The target is an Ig-like domain-containing protein from Streptomycetaceae, possibly a single domain of it.

Target sequence: MTRSAARLAAPLLLALAAFGVATPAHADTTLTAGFGTGACTDDGLMPGKVNVDEFDCSAWASGGTGSYTYAFSGVVNATFRGYMSPDDGWGICNLGQHTTVEVTVTDSAGDTATAQTSFLCGEL

Starting binder: DDDDDDKIVKEVLLALREIMSEILEEIEKEMLKNLPKGESIKEVEKKLRKIGKGMNEILKEIKEELKEALQ

A model of the two together, with the target as the first chain:
Amino acid sequence: MTRSAARLAAPLLLALAAFGVATPAHADTTLTAGFGTGACTDDGLMPGKVNVDEFDCSAWASGGTGSYTYAFSGVVNATFRGYMSPDDGWGICNLGQHTTVEVTVTDSAGDTATAQTSFLCGEL
Amino acid sequence: DDDDDDKIVKEVLLALREIMSEILEEIEKEMLKNLPKGESIKEVEKKLRKIGKGMNEILKEIKEELKEALQ
Repeated sequence: MTRSAARLAAPLLLALAAFGVATPAHADTTLTAGFGTGACTDDGLMPGKVNVDEFDCSAWASGGTGSYTYAFSGVVNATFRGYMSPDDGWGICNLGQHTTVEVTVTDSAGDTATAQTSFLCGEL
Repeated sequence: DDDDDDKIVKEVLLALREIMSEILEEIEKEMLKNLPKGESIKEVEKKLRKIGKGMNEILKEIKEELKEALQ
């Protein structure tokens, strides 16, 4: 009479359960960031500044996991100073120059995506 | 000729920007000096941004009027 078969079944069931629980990372849609057409608005004069305009830029994100955080930076002729809303950053630019900005979006999983857009700072 | 007209328009607009920028600075000083109880610096900045945007719209209108007058 062999009773050893029941003793070996428990380790195999635990291995199968662990194998089934250890699924690969789920396939979410790819995190994407962007600026739409006309995403950046010239907000006009600042107090005591003749050659500088305020601007704000609205970004979007899609895909990835969970919620998004938006980090804005100036690439050419732009310095960000804060946020109008979580996805809308504002800054300053020198009048009459081409301006380029970048957004870096981070999702809840820590994945990132970037986008850039350009506009003319002010109108003379 | 057309280059001279563009230069005149630009010079007028820059002069107006200087005046408007100084006015906006004086408004800022008065708002901060008389800051209402419970109002933050962020609320003052928001009001100033709205005024500055209005001034920019006036400058755009003046630019178009000057261009039309010079044609």

The structures and binding effects described here, however plausible, are computed rather than measured.

## Mutant 1

How does E to K at binder position 28 alter the interaction with the target?

Result: The predicted interaction is diminished. Both side chains rest against target P47, but binder L24 loses target M46, while binder M20 and M55 gain target L45. These shifts do not clearly explain the decline. The starting design remains the running best.

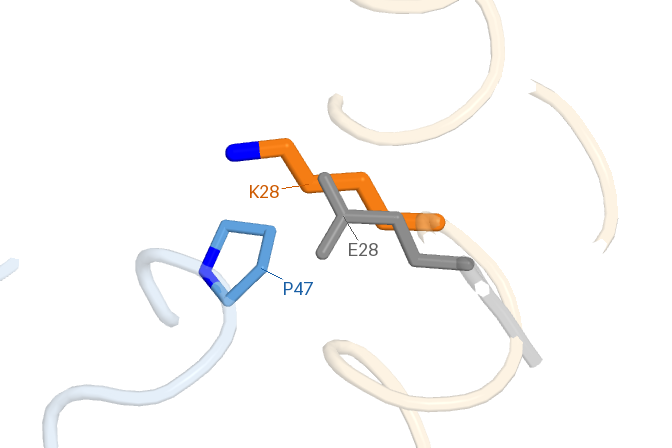
E to K at position 28 beside target P47, with the old side chain gray, the new one orange and the target blue. Only one of the repeated predictions is pictured each time, with dashes for its possible hydrogen bonds; a bond that most other predictions lack is treated as absent in the text.

## Mutant 2

Does binding go up, down or stay flat with L to F at position 24, E to R at 25 and M to V at 55?

Result: Sharply down, in the prediction. Binder L24 originally lies across target L45, M46 and P47, binder E25 meets target P47 and G48, and binder M55 grazes target L45. The mutant cannot be placed reliably, and no single substitution can be blamed.

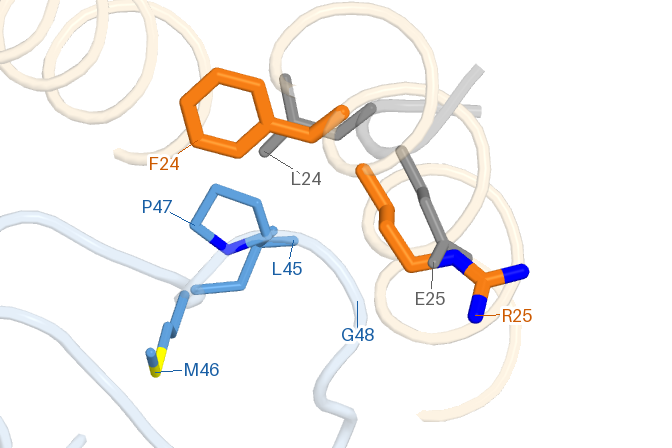
L to F at position 24 and E to R at 25, with target L45 through G48.

## Mutant 3

How would you describe the impact of R to Y at position 49 on binding?

Result: Strongly negative, by prediction. Binder R49 forms a salt bridge with target E54 and leans on D43 and M84. Tyrosine lacks the positive charge that suits this acidic patch, which may be why no dependable complex emerges.

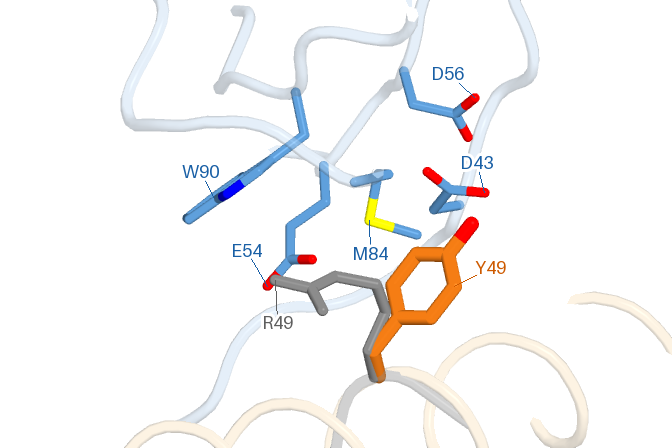
R to Y at position 49, overlaid on the earlier pose near target D43, E54 and M84.

## Mutant 4

Would I regret ordering L to F at position 24, E to Q at 25 and R to Q at 49?

Result: Probably; predicted binding gets far worse. The binder's placement becomes uncertain. Glutamine cannot keep the salt bridge to target E54, and phenylalanine may crowd the target's L45 to P47 loop, but their effects are not separated.

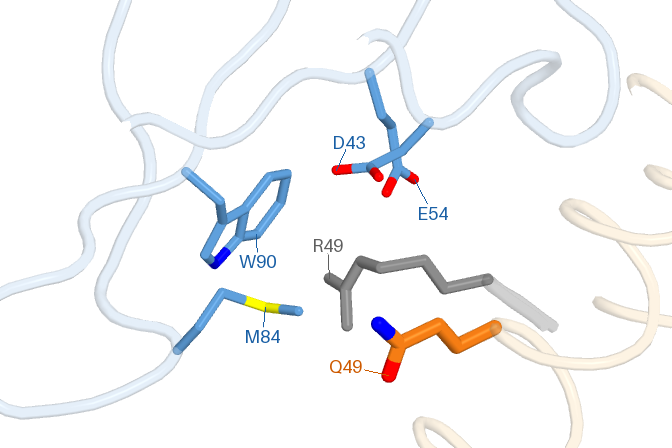
R to Q at position 49, overlaid on the earlier pose near target D43, E54 and M84.

## Mutant 5

Do L to V at position 14, K to L at 53 and N to L at 56 enhance affinity over the running best?

Result: No, predicted affinity is greatly diminished. In the running best, binder L14 touches target L124, binder K53 pairs with target D43, and binder N56 meets target G44. The mutant has no trustworthy pose, perhaps partly because leucine cannot replace that charge pair.

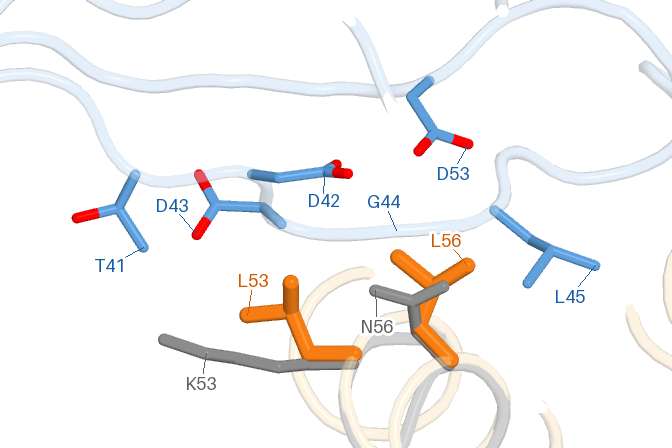
N to L at position 56 and K to L at 53, overlaid on the earlier pose near target D42, D43 and G44.

## Mutant 6

How do E to S at position 25, R to K at 49 and K to R at 53 alter the interaction?

Result: The modelled interaction is diminished. Binder K49 keeps the salt bridge to target E54 but loses D43 and M84, and binder S25 loses target G48. Binder R53 bridges to target D56 as well as D43. Preserving the positive charges is apparently not enough, so the lost packing may matter.

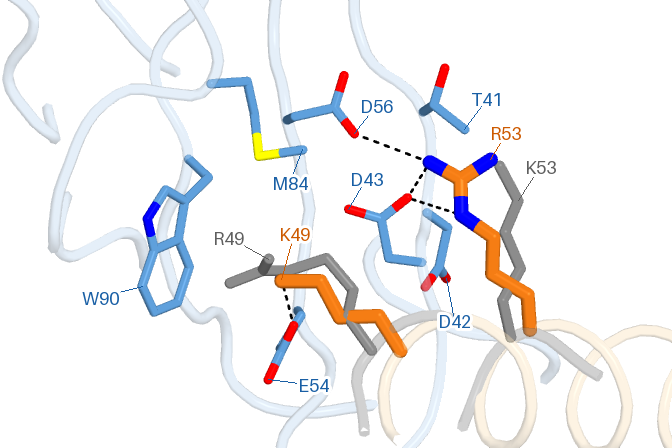
R to K at position 49 and K to R at 53, with target D43, E54, D56 and M84.

## Mutant 7

Is binding up, down or flat with L to I at position 13, R to W at 17 and L to F at 24?

Result: Far down, as computed. Binder R17 normally forms a salt bridge with target D53, hydrogen-bonds to the V50 and V52 backbone, and lies against L45 and L95. Tryptophan is unlikely to reproduce that network, though with three substitutions and no reliable pose, the cause stays open.

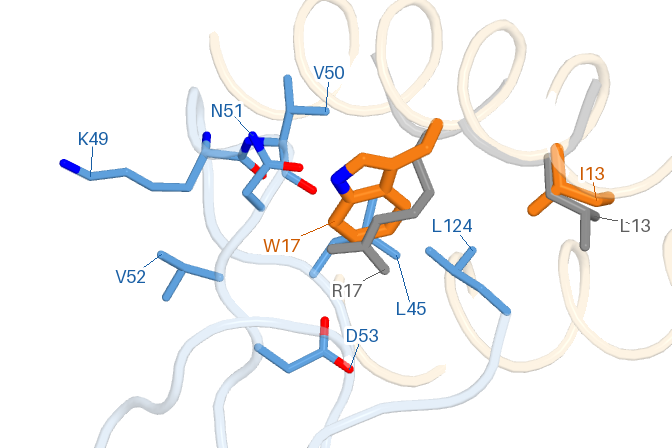
R to W at position 17 and L to I at 13, overlaid on the earlier pose near target V50, D53 and L124.

## Mutant 8

What impact does L to M at position 24 have on binding?

Result: Negative, the prediction suggests. Leucine fits against target L45, M46 and P47, whereas methionine leaves the binding mode uncertain. Both are hydrophobic, so leucine's compact, branched shape probably matters here.

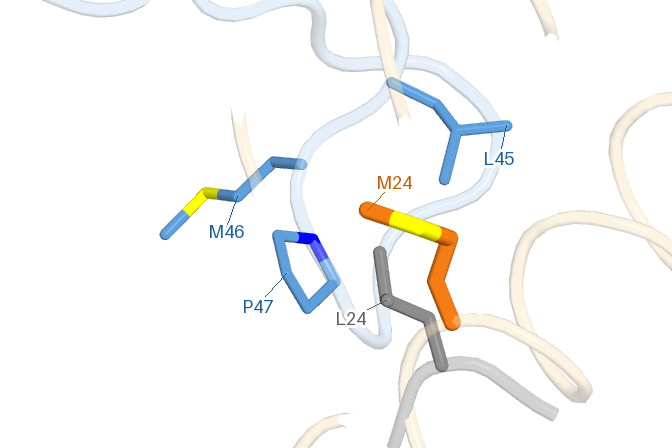
L to M at position 24, with target L45, M46 and P47.

## Mutant 9

Is G to S at position 52 something I'd regret ordering?

Result: Probably; binding is expected to worsen. Binder G52 only skims target D43, G44 and L45, and the serine mutant has no convincing placement. Having no side chain may be what lets the binder's second helix approach the target closely.

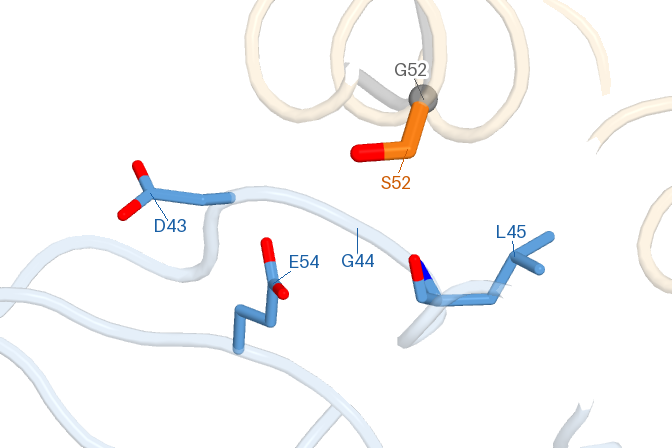
G to S at position 52, with target D43, G44 and L45.

## Mutant 10

Is affinity enhanced over the running best by E to K at position 28, G to A at 52 and L to F at 59?

Result: No, computed affinity is greatly diminished. No reliable complex is found. Binder G52 and L59 both sit at the edge of target L45, where extra bulk may be unwelcome, and lysine at 28 is already unfavorable alone.

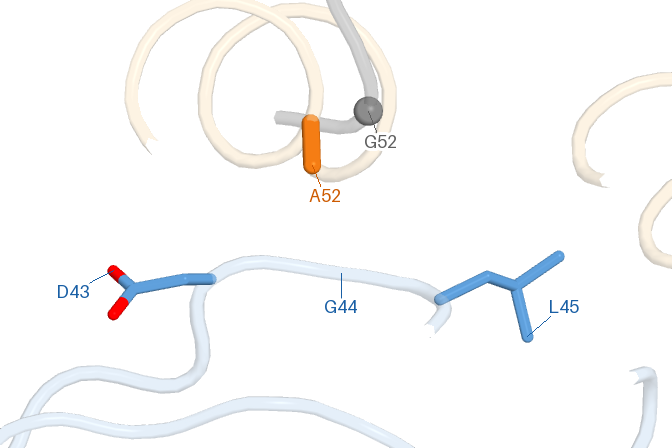
G to A at position 52, with target D43, G44 and L45.

## Mutant 11

How do K to M at position 10, L to Y at 14 and R to Y at 17 alter the interaction?

Result: The predicted interaction is much diminished. Binder K10 and L14 originally rest on target L124, but the mutant's contacts are uncertain. As in mutant 7, an aromatic ring replaces binder R17, making the lost salt bridge to target D53 a plausible contributor.

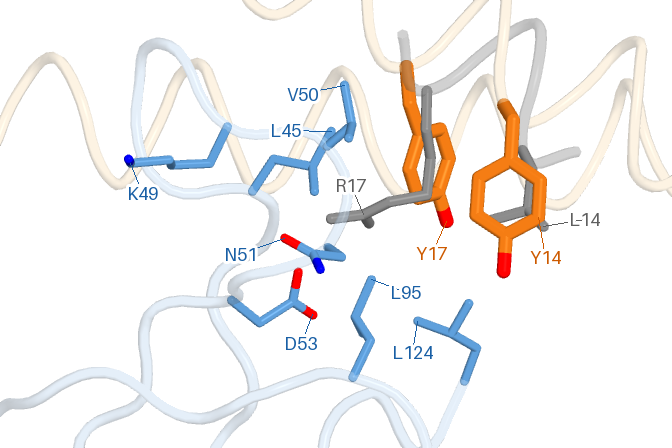
R to Y at position 17 and L to Y at 14, with target V50, D53, L95 and L124.

## Mutant 12

Up, down or flat: how does E to Q at position 18 affect binding?

Result: Flat, as modelled. Glutamine lies against target V50 just as glutamate does, suggesting that this contact needs no negative charge. The substitution is not kept.

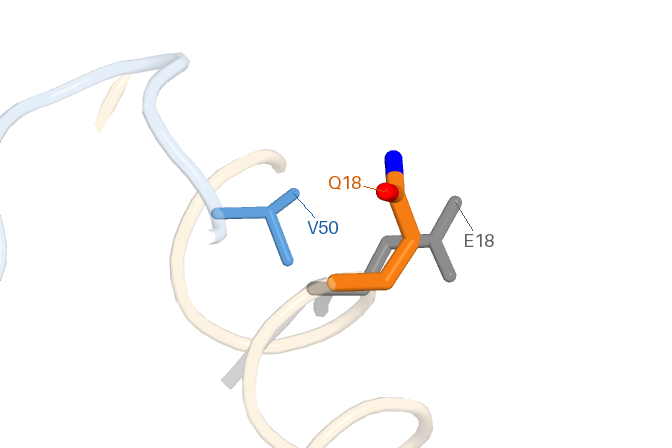
E to Q at position 18, with target V50.

## Mutant 13

How would you describe the impact of S to V at position 21?

Result: Positive for predicted binding. Serine offers a backbone hydrogen bond to target G48, whereas valine nestles among target L45, G48, K49 and V50, probably filling a small hydrophobic hollow. Binder G52 gains a backbone hydrogen bond with target L45, binder N56 bonds to target D42, and binder M20 reaches target L45, although binder E25 leaves the loop. This mutant becomes the running best.

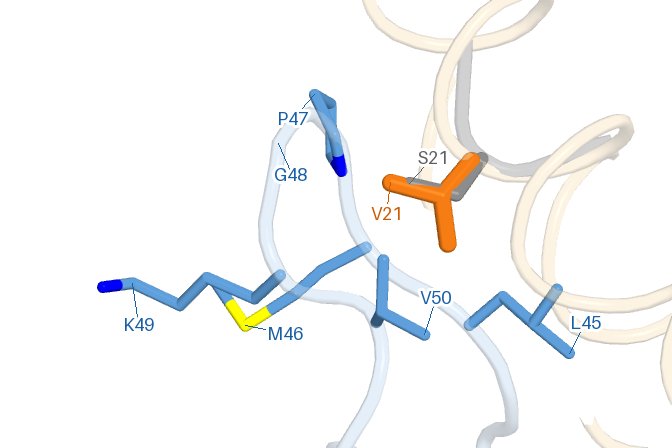
S to V at position 21, with target L45 through V50.

## Mutant 14

Would I regret ordering E to M at position 28, binding-wise?

Result: Not really; predicted binding is about unchanged. Methionine keeps the contact with target P47, which binder E25 also regains. The proline seems to accept either side chain, and the running best stays as it is.

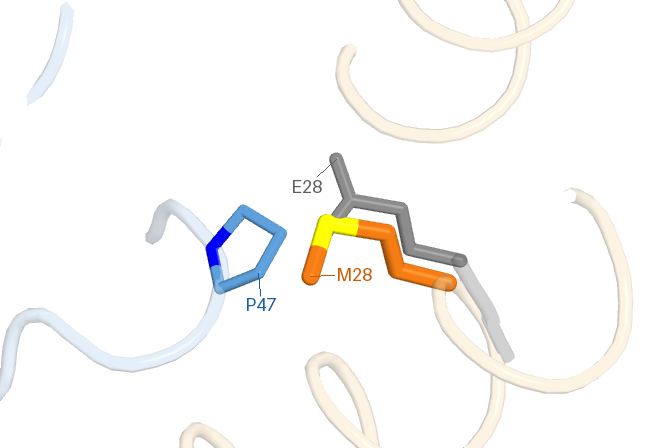
E to M at position 28, with target P47.

## Mutant 15

Does L to Y at position 24 enhance affinity over the running best?

Result: No, predicted affinity falls steeply. Leucine's fit against target L45, M46 and P47 gives way to an uncertain pose. Tyrosine may be too bulky, and together with the methionine and phenylalanine mutants it points to a preference for leucine's shape.

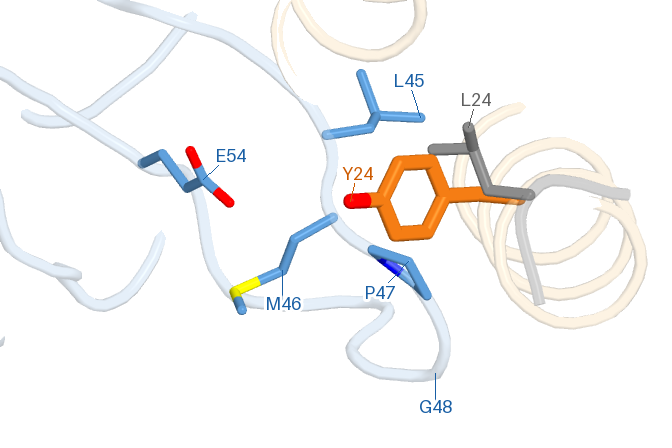
L to Y at position 24, overlaid on the earlier pose near target L45, M46 and P47.

## Mutant 16

How does L to K at position 48 alter the interaction?

Result: The computed interaction is greatly diminished. Leucine only brushes target P47, while lysine presses against it and adds a salt bridge to target E54. However, the hydrogen bonds from binder G52 and N56 to target L45 and D42 disappear. The new charge pair may come at the cost of seating the second helix well.

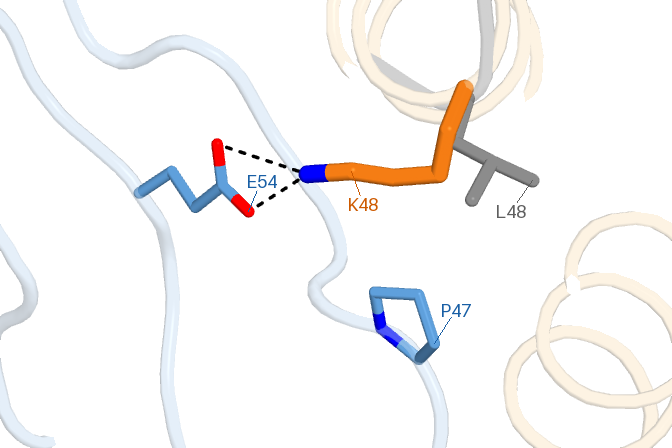
L to K at position 48, with target P47 and E54.

## Mutant 17

Does binding move up, down or stay flat with K to L at position 10, E to W at 18 and K to L at 63?

Result: Far down, by prediction. Tryptophan still meets target V50, but neither leucine holds a steady contact. Binder position 63 loses its salt bridge to target E123 and its hydrogen bond to the L124 backbone, and binder L13 also loses target L124. A looser hold on the target's tail may contribute.

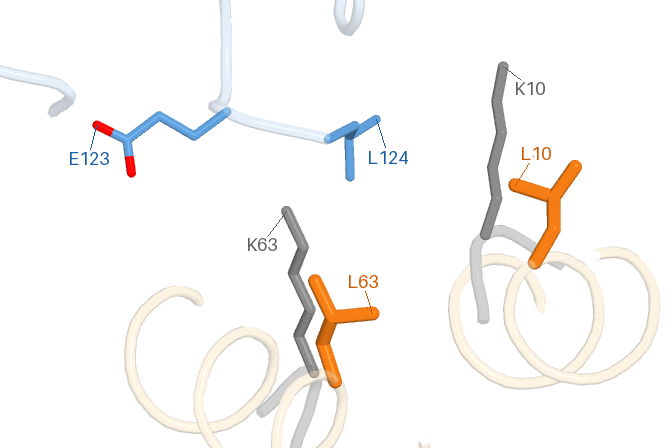
K to L at positions 63 and 10, with target E123 and L124.

## Mutant 18

What is the impact of K to D at position 10, E to M at 28 and N to H at 56?

Result: Positive for modelled binding. Binder H56 trades asparagine's hydrogen bond for packing against target D42, keeps G44 and reaches L124. Binder M28 stays on target P47, and binder D10 has no lasting contact. Binder L59 gains target L124 as binder L14 loses it, and binder K60 and K63 release target E123. Methionine at 28 is neutral alone, so the other substitutions or the combination probably account for the gain. All three are carried forward.

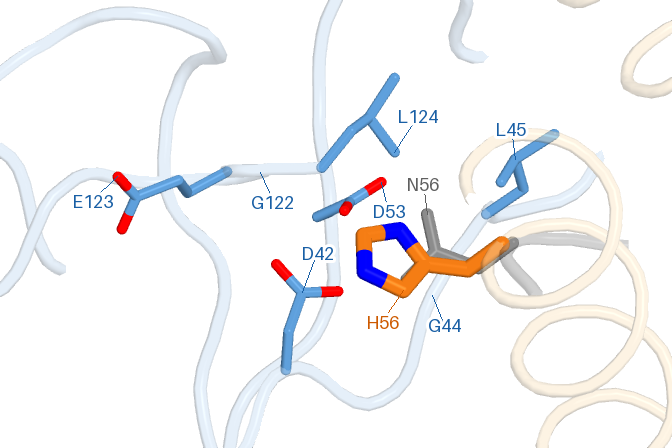
N to H at position 56, with target D42, G44 and L124.

## What does this target want from a binder?

The best design overall is mutant 18, predicted to bind far better than the start, with a confidently modelled interface. It carries K to D at position 10, S to V at 21, E to M at 28 and N to H at 56.

Final binder: DDDDDDKIVDEVLLALREIMVEILEEIMKEMLKNLPKGESIKEVEKKLRKIGKGMHEILKEIKEELKEALQ

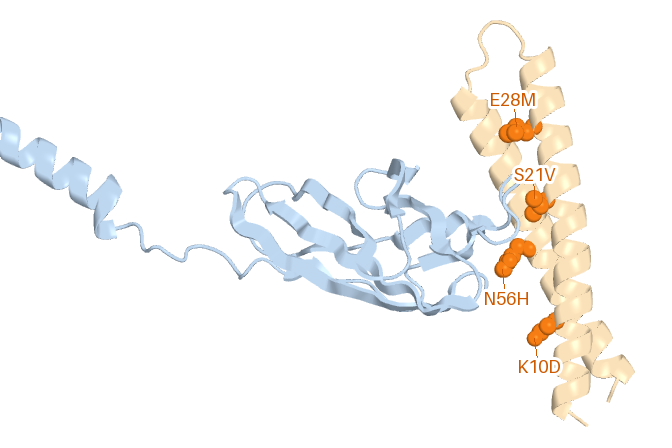
The final complex, with the target pale blue, the binder pale orange and side chains that differ from the start as orange spheres.

The predictions favor compact hydrophobic side chains against the target's L45 to V50 loop, namely valine at binder position 21 and leucine at 24. Around them, binder R17, R49 and K53 supply positive charges for target D53, E54 and D43, though only R49 is tested alone. Glycine is favored at binder position 52, and H56 and L59 meet target L124 in the best combination. Binder position 18 tolerates glutamine, and 28 tolerates methionine.

The predictions argue against methionine or aromatic rings at binder position 24, replacing either arginine, adding a side chain at 52, and lysine at 28 or 48. An extra salt bridge does not guarantee better predicted binding, and a close fit to the target's loop appears to matter more.